# Side-chain swaps in a nanobody against a DUF4440 protein

The target was a DUF4440 domain-containing protein from Enterobacterales.

Target sequence: MNLPLQLEDTLFTAMKNSDVAALTALIADDLLFINHAGQRVTKAQDIGLHSSGAITIQAIERESFESRQDEHCIIIDTCVVITGTYAGEPLNGRFHHFRTWVKRHGDWQVLGLKTTLL

Starting nanobody, numbered sequentially: EVQLLESGGGEVQPGGSLRLSCAASGFTLSPSWTSWYRQAPGKQREWVSTIKPDGSTKYAESVKGRFTISRDNAKNTLYLQMSSLRAEDTAVYYCAKFPVTYIRGRSVPLAYFYWGQGTLVTVKP

A model of the two together, with the target as the first chain:
């Protein structure tokens, strides 16, 4: 079963397209996100980066992927290479994403995320 | 040290206008991406508007045509001019700085969001 990969691909597509409606649906309102600078980022801030045009993502290439899955929780450990821009500057790098998806009301949403620059 | 101080909130009748200010210190507004967010009671904080270093602006659909973001570089102050106010605009309004830890010629990863303390706007029923 490749549900973890499908969720991740759906998220990456929404990120690459800055699809605010899709991101709003895929991210839990109570998101706990710690970015690569060690800062807490809320759902509103994360979505705001796309809405404002401050972040654009041209490519996300998966280098490694591991997951753990049970009935209501999927944990993702993945390394990706991201090509894009942030606040008008190139955003190119390798990132470790540690992401937790939870199933609520029949839908999977991102609840936890820690990103690390490699 | 980056600081943001919002002011100008208050009570207003529907259809009224207010101008919010955000005094910035510890950084220069003009090369920065700066934004307004708002949070209504019981709701999550949401993005309202952004002004970019080149002066171009962007707005949430819900406020487009009614709100105008601007800055005064000499005073290092960000503004939000609000008009045609509605009950759903009632919220605490925050100004925000998107991060700039700038290393010349290099990608600058997302380093930090800075927030002010907020200023309350109440649109009376």
């Amino acid at each position: 079963m490749n549900l973890p990969l499908q969720l991740e691909d759906t998220l990456f597509t929404a990120m690459k397209n800055s699809d605010v409606a899709a991101l709003t649906a895929l991210i839990a309102d109570d998101l706990l996100f710690i970015n690569h600078a060690g800062q807490r980022v809320t759902k509103a801030q994360d979505i705001g980066l796309h809405s404002s045009g401050a972040i654009t993502i041209q490519a996300i290439e998966r280098e490694s992927f591991e997951s753990r899955q049970d009935e209501h929780c999927i944990i993702i450990d993945t390394c990706v290479v991201i090509t894009g821009t942030y606040a008008g500057e190139p955003l190119n790098g390798r990132f470790h994403h540690f992401r937790t998806w939870v199933k609520r009301h029949g839908d999977w949403q991102v609840l936890g995320l820690k990103t690390t620059l490699l | 040290e980056v600081q943001l101080l919002e002011s100008g909130g208050g009570e207003v009748q529907p259809g009224g206008s207010l101008r919010l200010s955000c005094a910035a210190s510890g950084f220069t507004l003009s090369p920065s991406w700066t934004s307004w967010y708002r949070q209504a009671p019981g709701k999550q904080r949401e993005w309202v508007s952004t002004i970019k270093p080149d002066g171009s602006t962007k707005y949430a659909e819900s406020v487009k045509g009614r709100f105008t973001i601007s800055r005064d570089n000499a005073k290092n102050t960000l503004y939000l001019q609000m008009s045609s106010l509605r009950a759903e605009d009632t919220a605490v309004y925050y100004c925000a700085k998107f991060p700039v830890t700038y290393i010349r010629g290099r990608s600058v990863p997302l380093a930090y969001f800075y927030w002010g303390q907020g200023t309350l706007v109440t649109v009376k029923p």

All structures and changes in binding described here were computed, not measured.

## Mutant 1: Gln58 and Tyr108

Glutamine in place of the binder's Lys58, with tyrosine in place of Val108, was disfavored by the calculation. In the parent, the best design so far, framework Lys58 hydrogen-bonded to the backbone of target Ser51 and lay against Ser52, while CDR3 Val108 grazed target Tyr86. The mutant could not be placed reliably, leaving the cause unknown.

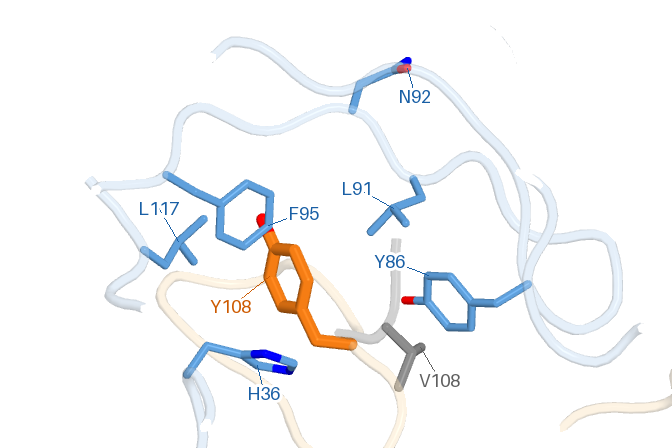
Tyrosine (orange) in place of Val108 (gray), with target residues in blue, including His36, Tyr86 and Leu117. Throughout, dashed lines are the polar contacts of just the one model drawn; the description keeps to bonds found in a majority of the models.

## Mutant 2: Leu58 and Lys109

Leucine in place of Lys58 and lysine in place of Pro109 left predicted binding about level, so the parent stayed. Leucine lost the hydrogen bond and only brushed target Ser52. In CDR3, Lys109 gave up proline's contact with target His36, and the binder shifted. These losses did not explain the neutral result.

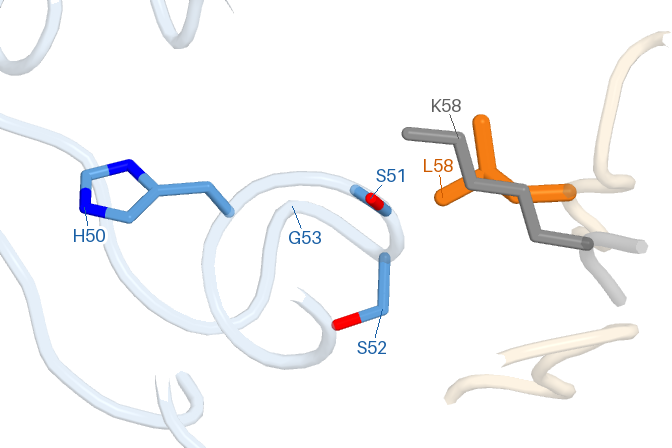
Leucine in place of Lys58, near target Ser51 and Ser52.

## Mutant 3: Trp98 and Lys106

With tryptophan in place of Phe98 and lysine in place of Arg106, both in CDR3, the predicted effect was negative. Phe98 had rested against target Leu49, Ser52 and Ala54, whereas Arg106 had no stable partner. The larger ring may have crowded that patch, but no dependable structure emerged to show it.

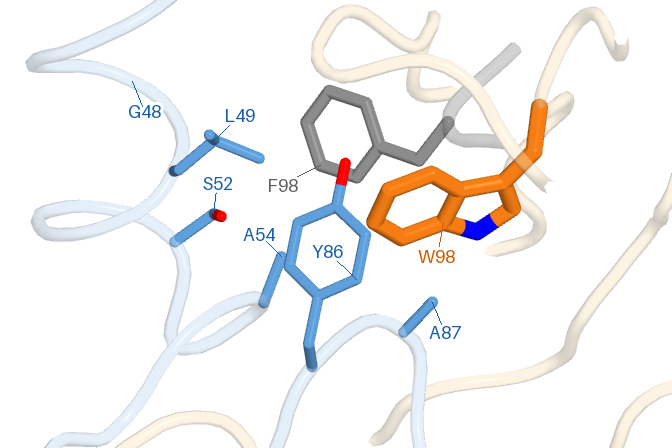
Tryptophan in place of Phe98, near target Leu49, Ser52 and Ala54.

## Mutant 4: Arg58

Arginine in place of Lys58 was favored by the calculation and gave the new parent. The hydrogen bond to target Ser51 disappeared, but arginine lay across both Ser52 and Gly53. Its flat guanidinium group may have suited the backbone exposed by these small residues.

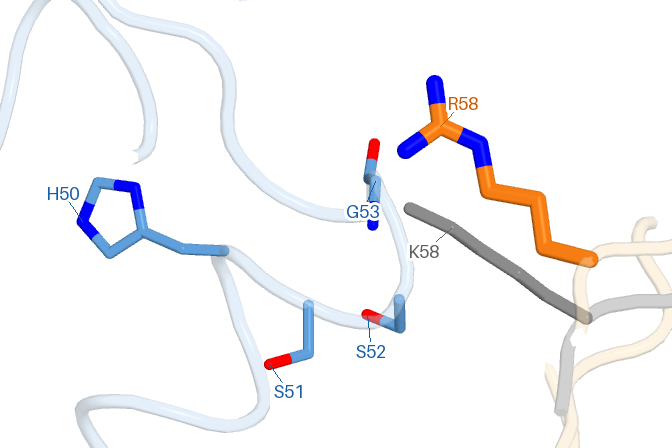
Arginine in place of Lys58, near target Ser52 and Gly53.

## Mutant 5: Asn58

Asparagine in place of Arg58 was expected to give a far weaker binder. Arginine's packing against target Ser52 and Gly53 gave way to an uncertain binding geometry. Asparagine was perhaps too short to reach them, and it also removed a positive charge.

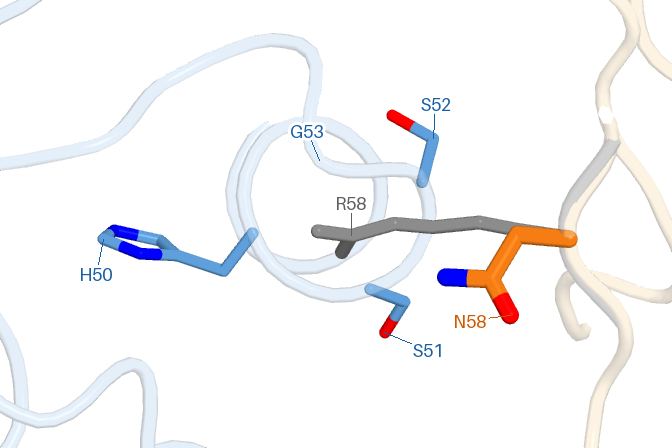
Asparagine in place of Arg58, overlaid on the parent's pose near target Ser52 and Gly53.

## Mutant 6: His111

With histidine in place of Ala111 in CDR3, the modelled interface deteriorated sharply. Alanine had touched target Val41; histidine also reached Phe33 and Leu49, and binder Val108 gained target Leu117. Burying a polar ring among hydrophobic side chains may have cost more than the added contacts returned.

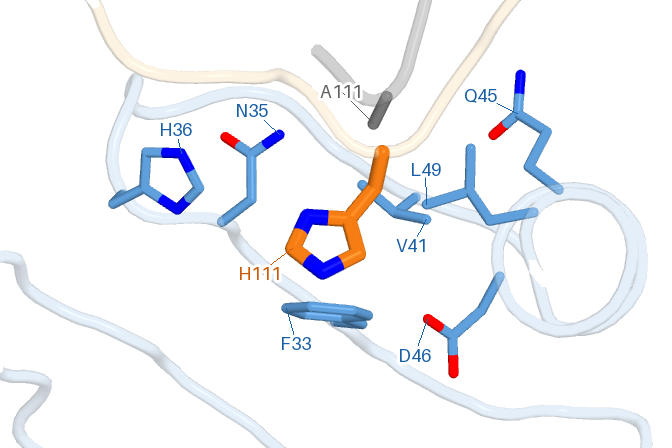
Histidine in place of Ala111, near target Phe33, Val41 and Leu49.

## Mutant 7: Glu102

Glutamate in place of Tyr102 in CDR3 had a negative predicted effect. Tyrosine had skimmed target Glu89, but glutamate found no lasting partner, plausibly because like charges repel. The binder moved, and its CDR1 Trp33 left target Gly53, Ala54 and Ala87 for Glu89.

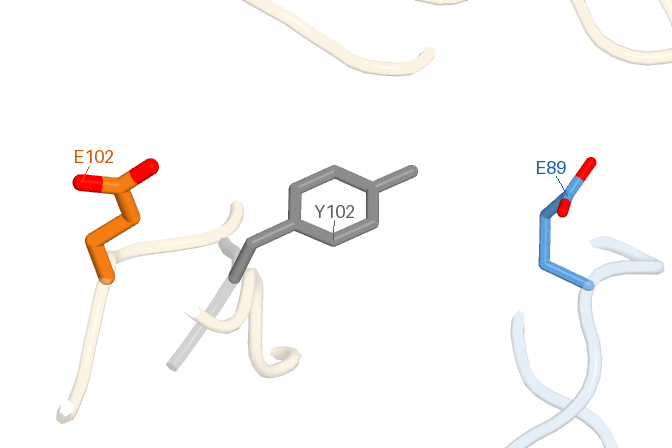
Glutamate in place of Tyr102, near target Glu89.

## Mutant 8: Tyr106 and Thr110

Tyrosine in place of Arg106, with threonine in place of Leu110 in CDR3, was strongly disfavored by the calculation. Tyr106 settled against target Asn92, which arginine had only grazed. However, Thr110 kept little of leucine's contact with target Gln39, and binder Ala111 lost target Val41. Either swap could have been responsible.

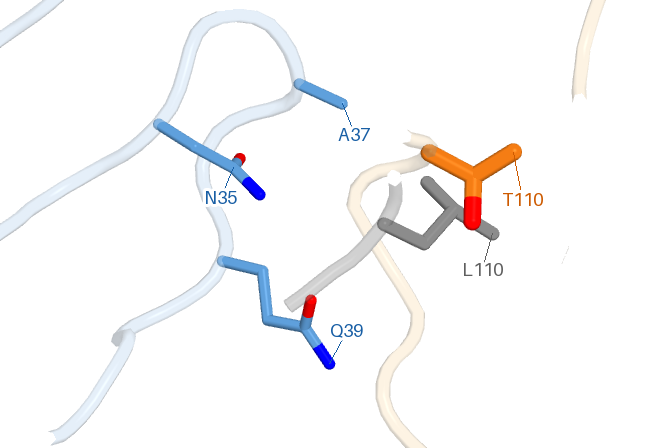
Threonine in place of Leu110, near target Asn35, Ala37 and Gln39.

## Mutant 9: Lys58 and Ser110

Lysine in place of Arg58 and serine in place of Leu110 improved the modelled interface, and both were kept. Lys58 recovered its hydrogen bond to the backbone of target Ser51. Ser110 let go of target Gln39, and as the binder shifted, its Val108, Pro109 and Ala111 lost target His36, Tyr86 and Val41, respectively. Since lysine had earlier trailed arginine, serine was the likelier contributor, although the contacts did not explain the gain.

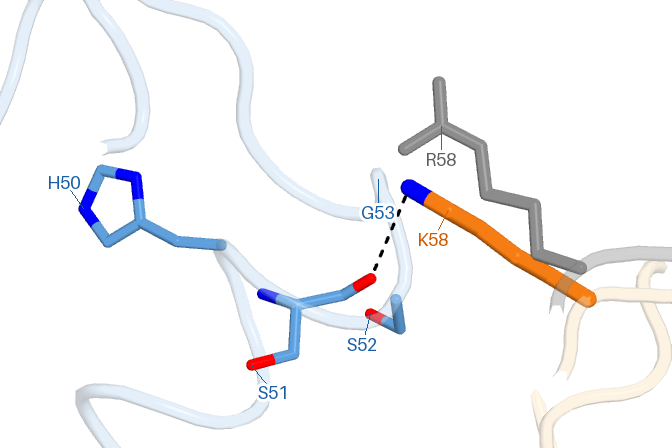
Lysine in place of Arg58, near target Ser51 and Ser52.

## Mutant 10: Val99 and Ala107

With valine in place of Pro99 and alanine in place of Ser107, this CDR3 mutant was expected to be a stronger binder and became the parent. Val99, like proline, only brushed target Tyr86, while Ala107 lightly met target Tyr86 and Glu89, where serine had no steady contact. The binder resettled, bringing its Val108 against target His36 and Leu117, and its Pro109 against target Tyr86. The pair may therefore have acted indirectly, by reshaping the loop.

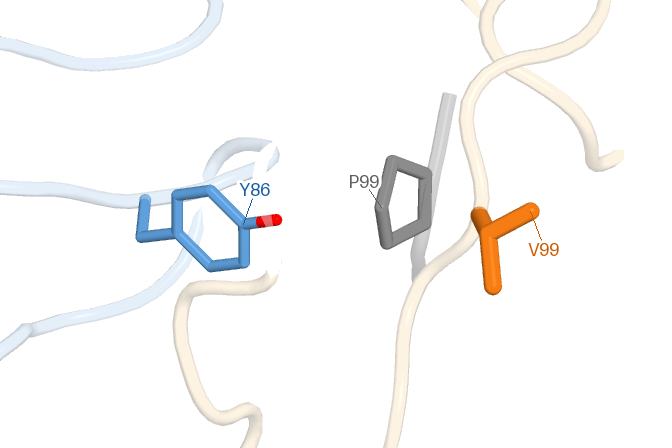
Valine in place of Pro99, near target Tyr86.

## Mutant 11: Ile109 and Trp110

For isoleucine in place of Pro109 and tryptophan in place of Ser110, the predicted effect was strongly negative. In the parent, Pro109 nestled among target Tyr86, Leu91 and Phe95, and the backbone at these two positions hydrogen-bonded to target Asn35, His36 and Tyr86. Those bonds vanished. Both new residues leaned on target His36, and tryptophan also on Tyr86, suggesting that the bulkier segment no longer fitted closely.

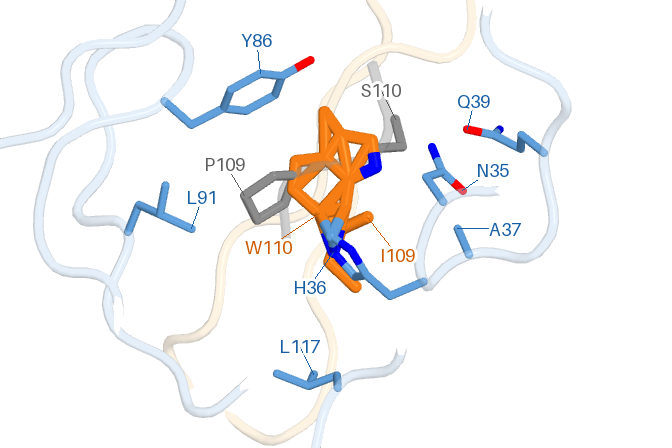
Isoleucine in place of Pro109 and tryptophan in place of Ser110, near target Asn35, His36 and Tyr86.

## Mutant 12: Leu98

Leucine in place of Phe98 had a positive predicted effect and was carried forward. Phenylalanine had pressed against target Leu49, Ala54 and Tyr86; leucine touched these and Ala87 only lightly. Meanwhile, binder Pro109 gained target Ile55, so the smaller side chain perhaps let the loop sit deeper.

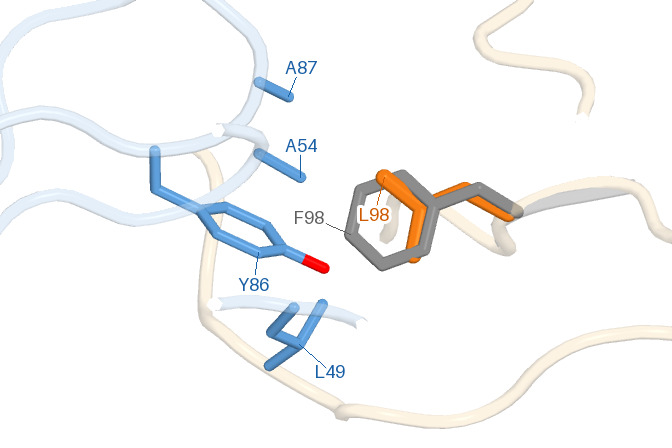
Leucine in place of Phe98, near target Leu49, Ala54 and Tyr86.

## Mutant 13: Ile108 and Pro112

Isoleucine in place of Val108 and proline in place of Tyr112 made the modelled interface deteriorate greatly. Isoleucine kept valine's contacts with target His36 and Leu117 and added Phe95. Further along CDR3, proline traded tyrosine's packing against target Gln39 and Arg40 for faint contact with Gln39 and Gln45, and the binder slid. Proline was the more plausible cause, but neither swap was tested alone.

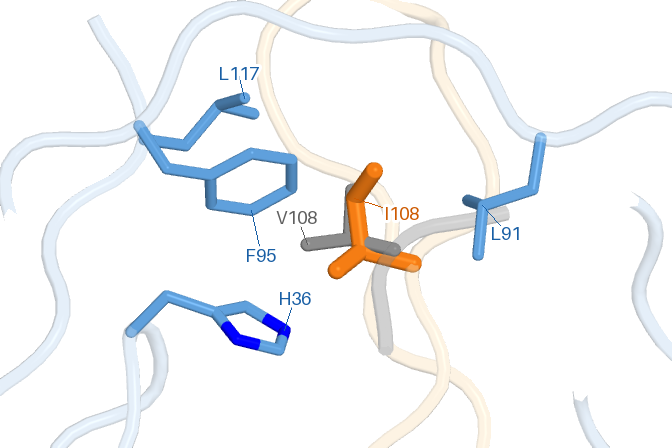
Isoleucine in place of Val108, near target His36, Phe95 and Leu117.

## Mutant 14: Leu109 and Gln113

Leucine in place of Pro109 and glutamine in place of Phe113, both in CDR3, were expected to make a much weaker binder. Of proline's target partners, Ile55, Tyr86, Leu91 and Phe95, leucine retained only Tyr86. Gln113 kept target Leu49, lost Gln45, and hydrogen-bonded to Ser52 and the Gly48 backbone. In the shifted complex, these polar bonds apparently could not replace the lost packing.

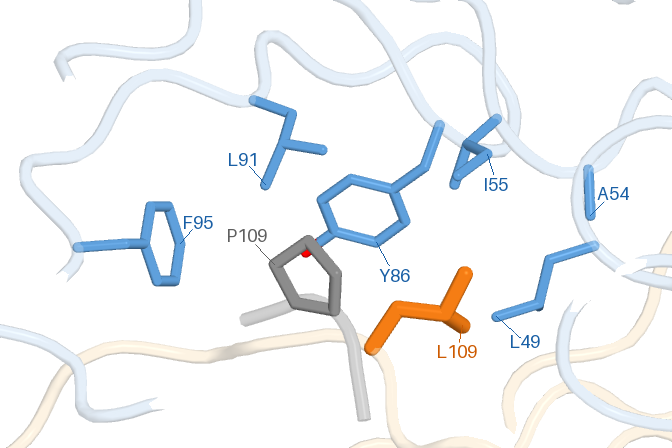
Leucine in place of Pro109, near target Ile55, Tyr86, Leu91 and Phe95.

## Mutant 15: Leu110

Leucine in place of Ser110 was heavily disfavored by the calculation. Leucine lay against target Ala37 and Gln39, but the binder's backbone hydrogen bonds to target Asn35 and Tyr86 were lost, and its Trp33 was again displaced. This single swap supported serine's role in mutant 9: a small residue probably let the backbone approach the target.

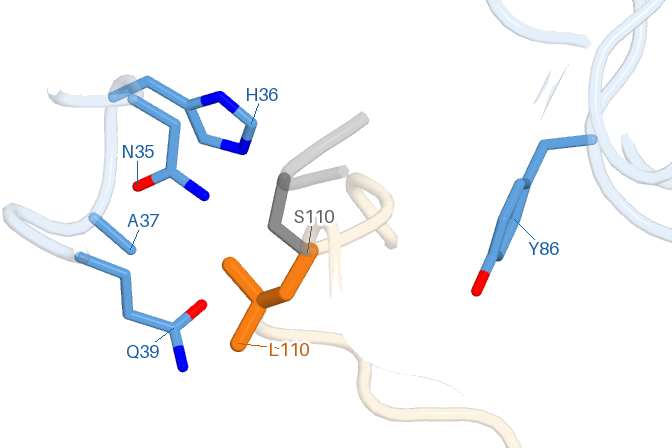
Leucine in place of Ser110, near target Asn35, Gln39 and Tyr86.

## Mutant 16: Gly98 and Tyr111

With glycine in place of Leu98 and tyrosine in place of Ala111, the modelled interface deteriorated severely. Of leucine's light contacts, glycine kept only target Tyr86. Tyr111 added target Phe33 and Ile55 to alanine's partners, Val41 and Leu49, yet the binder shifted and its Gln44 lost target Asp29. As with histidine, the ring may have been too large, although glycine could also have loosened the loop.

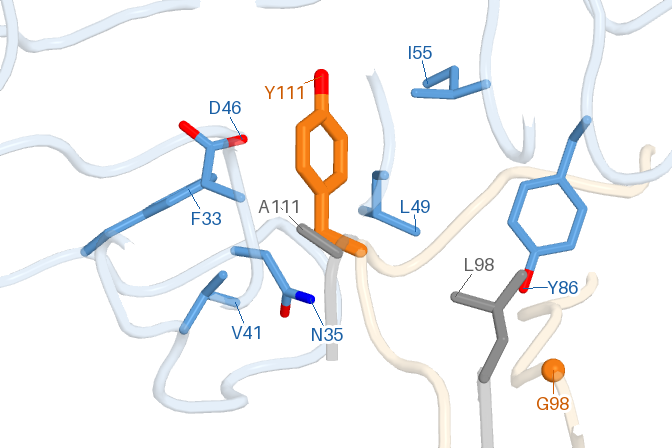
Glycine in place of Leu98 and tyrosine in place of Ala111, near target Phe33, Val41, Leu49 and Tyr86.

## The resulting design

Mutant 12 was the best overall, with a confidently modelled interface and far better predicted binding than the start. It differed from the start by Leu98, Val99, Ala107 and Ser110, all in CDR3.

Final sequence: EVQLLESGGGEVQPGGSLRLSCAASGFTLSPSWTSWYRQAPGKQREWVSTIKPDGSTKYAESVKGRFTISRDNAKNTLYLQMSSLRAEDTAVYYCAKLVVTYIRGRAVPSAYFYWGQGTLVTVKP

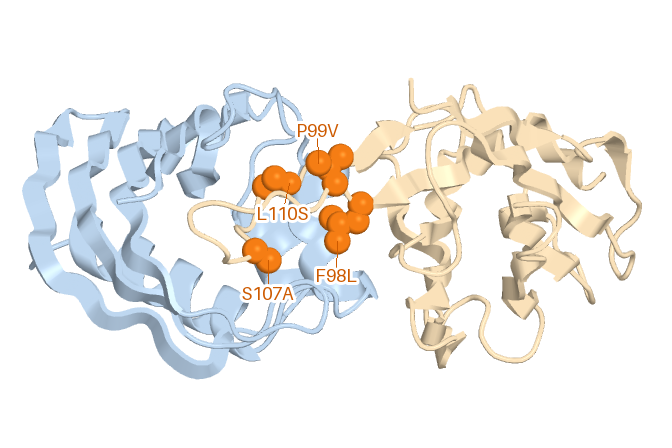
The final complex, with the target pale blue, the binder pale orange and the changed side chains as orange spheres.

## What the target wanted from a binder

The predictions favored a closely fitting CDR3. Its Pro109 sat among target Ile55, Tyr86, Leu91 and Phe95, its small Ser110 made backbone hydrogen bonds, and its Ala111 met target Val41 and Leu49. At binder position 98, leucine was preferred to phenylalanine.

Around this center, the best model retained the binder's aromatic residues: Trp33 on target Gly53, Ala54 and Ala87; Tyr102 on target Glu89; Tyr112 on target Gln39 and Arg40; and Phe113 on target Gln45 and Leu49. A long, basic side chain suited binder position 58, beside target Ser52.

The calculation disfavored asparagine at binder position 58, glutamate at 102, leucine at 110 and histidine at 111. Replacing Pro109, Tyr112 or Phe113 also looked risky, though that evidence came only from paired swaps. Extra contacts from a larger side chain were no guarantee of stronger predicted binding.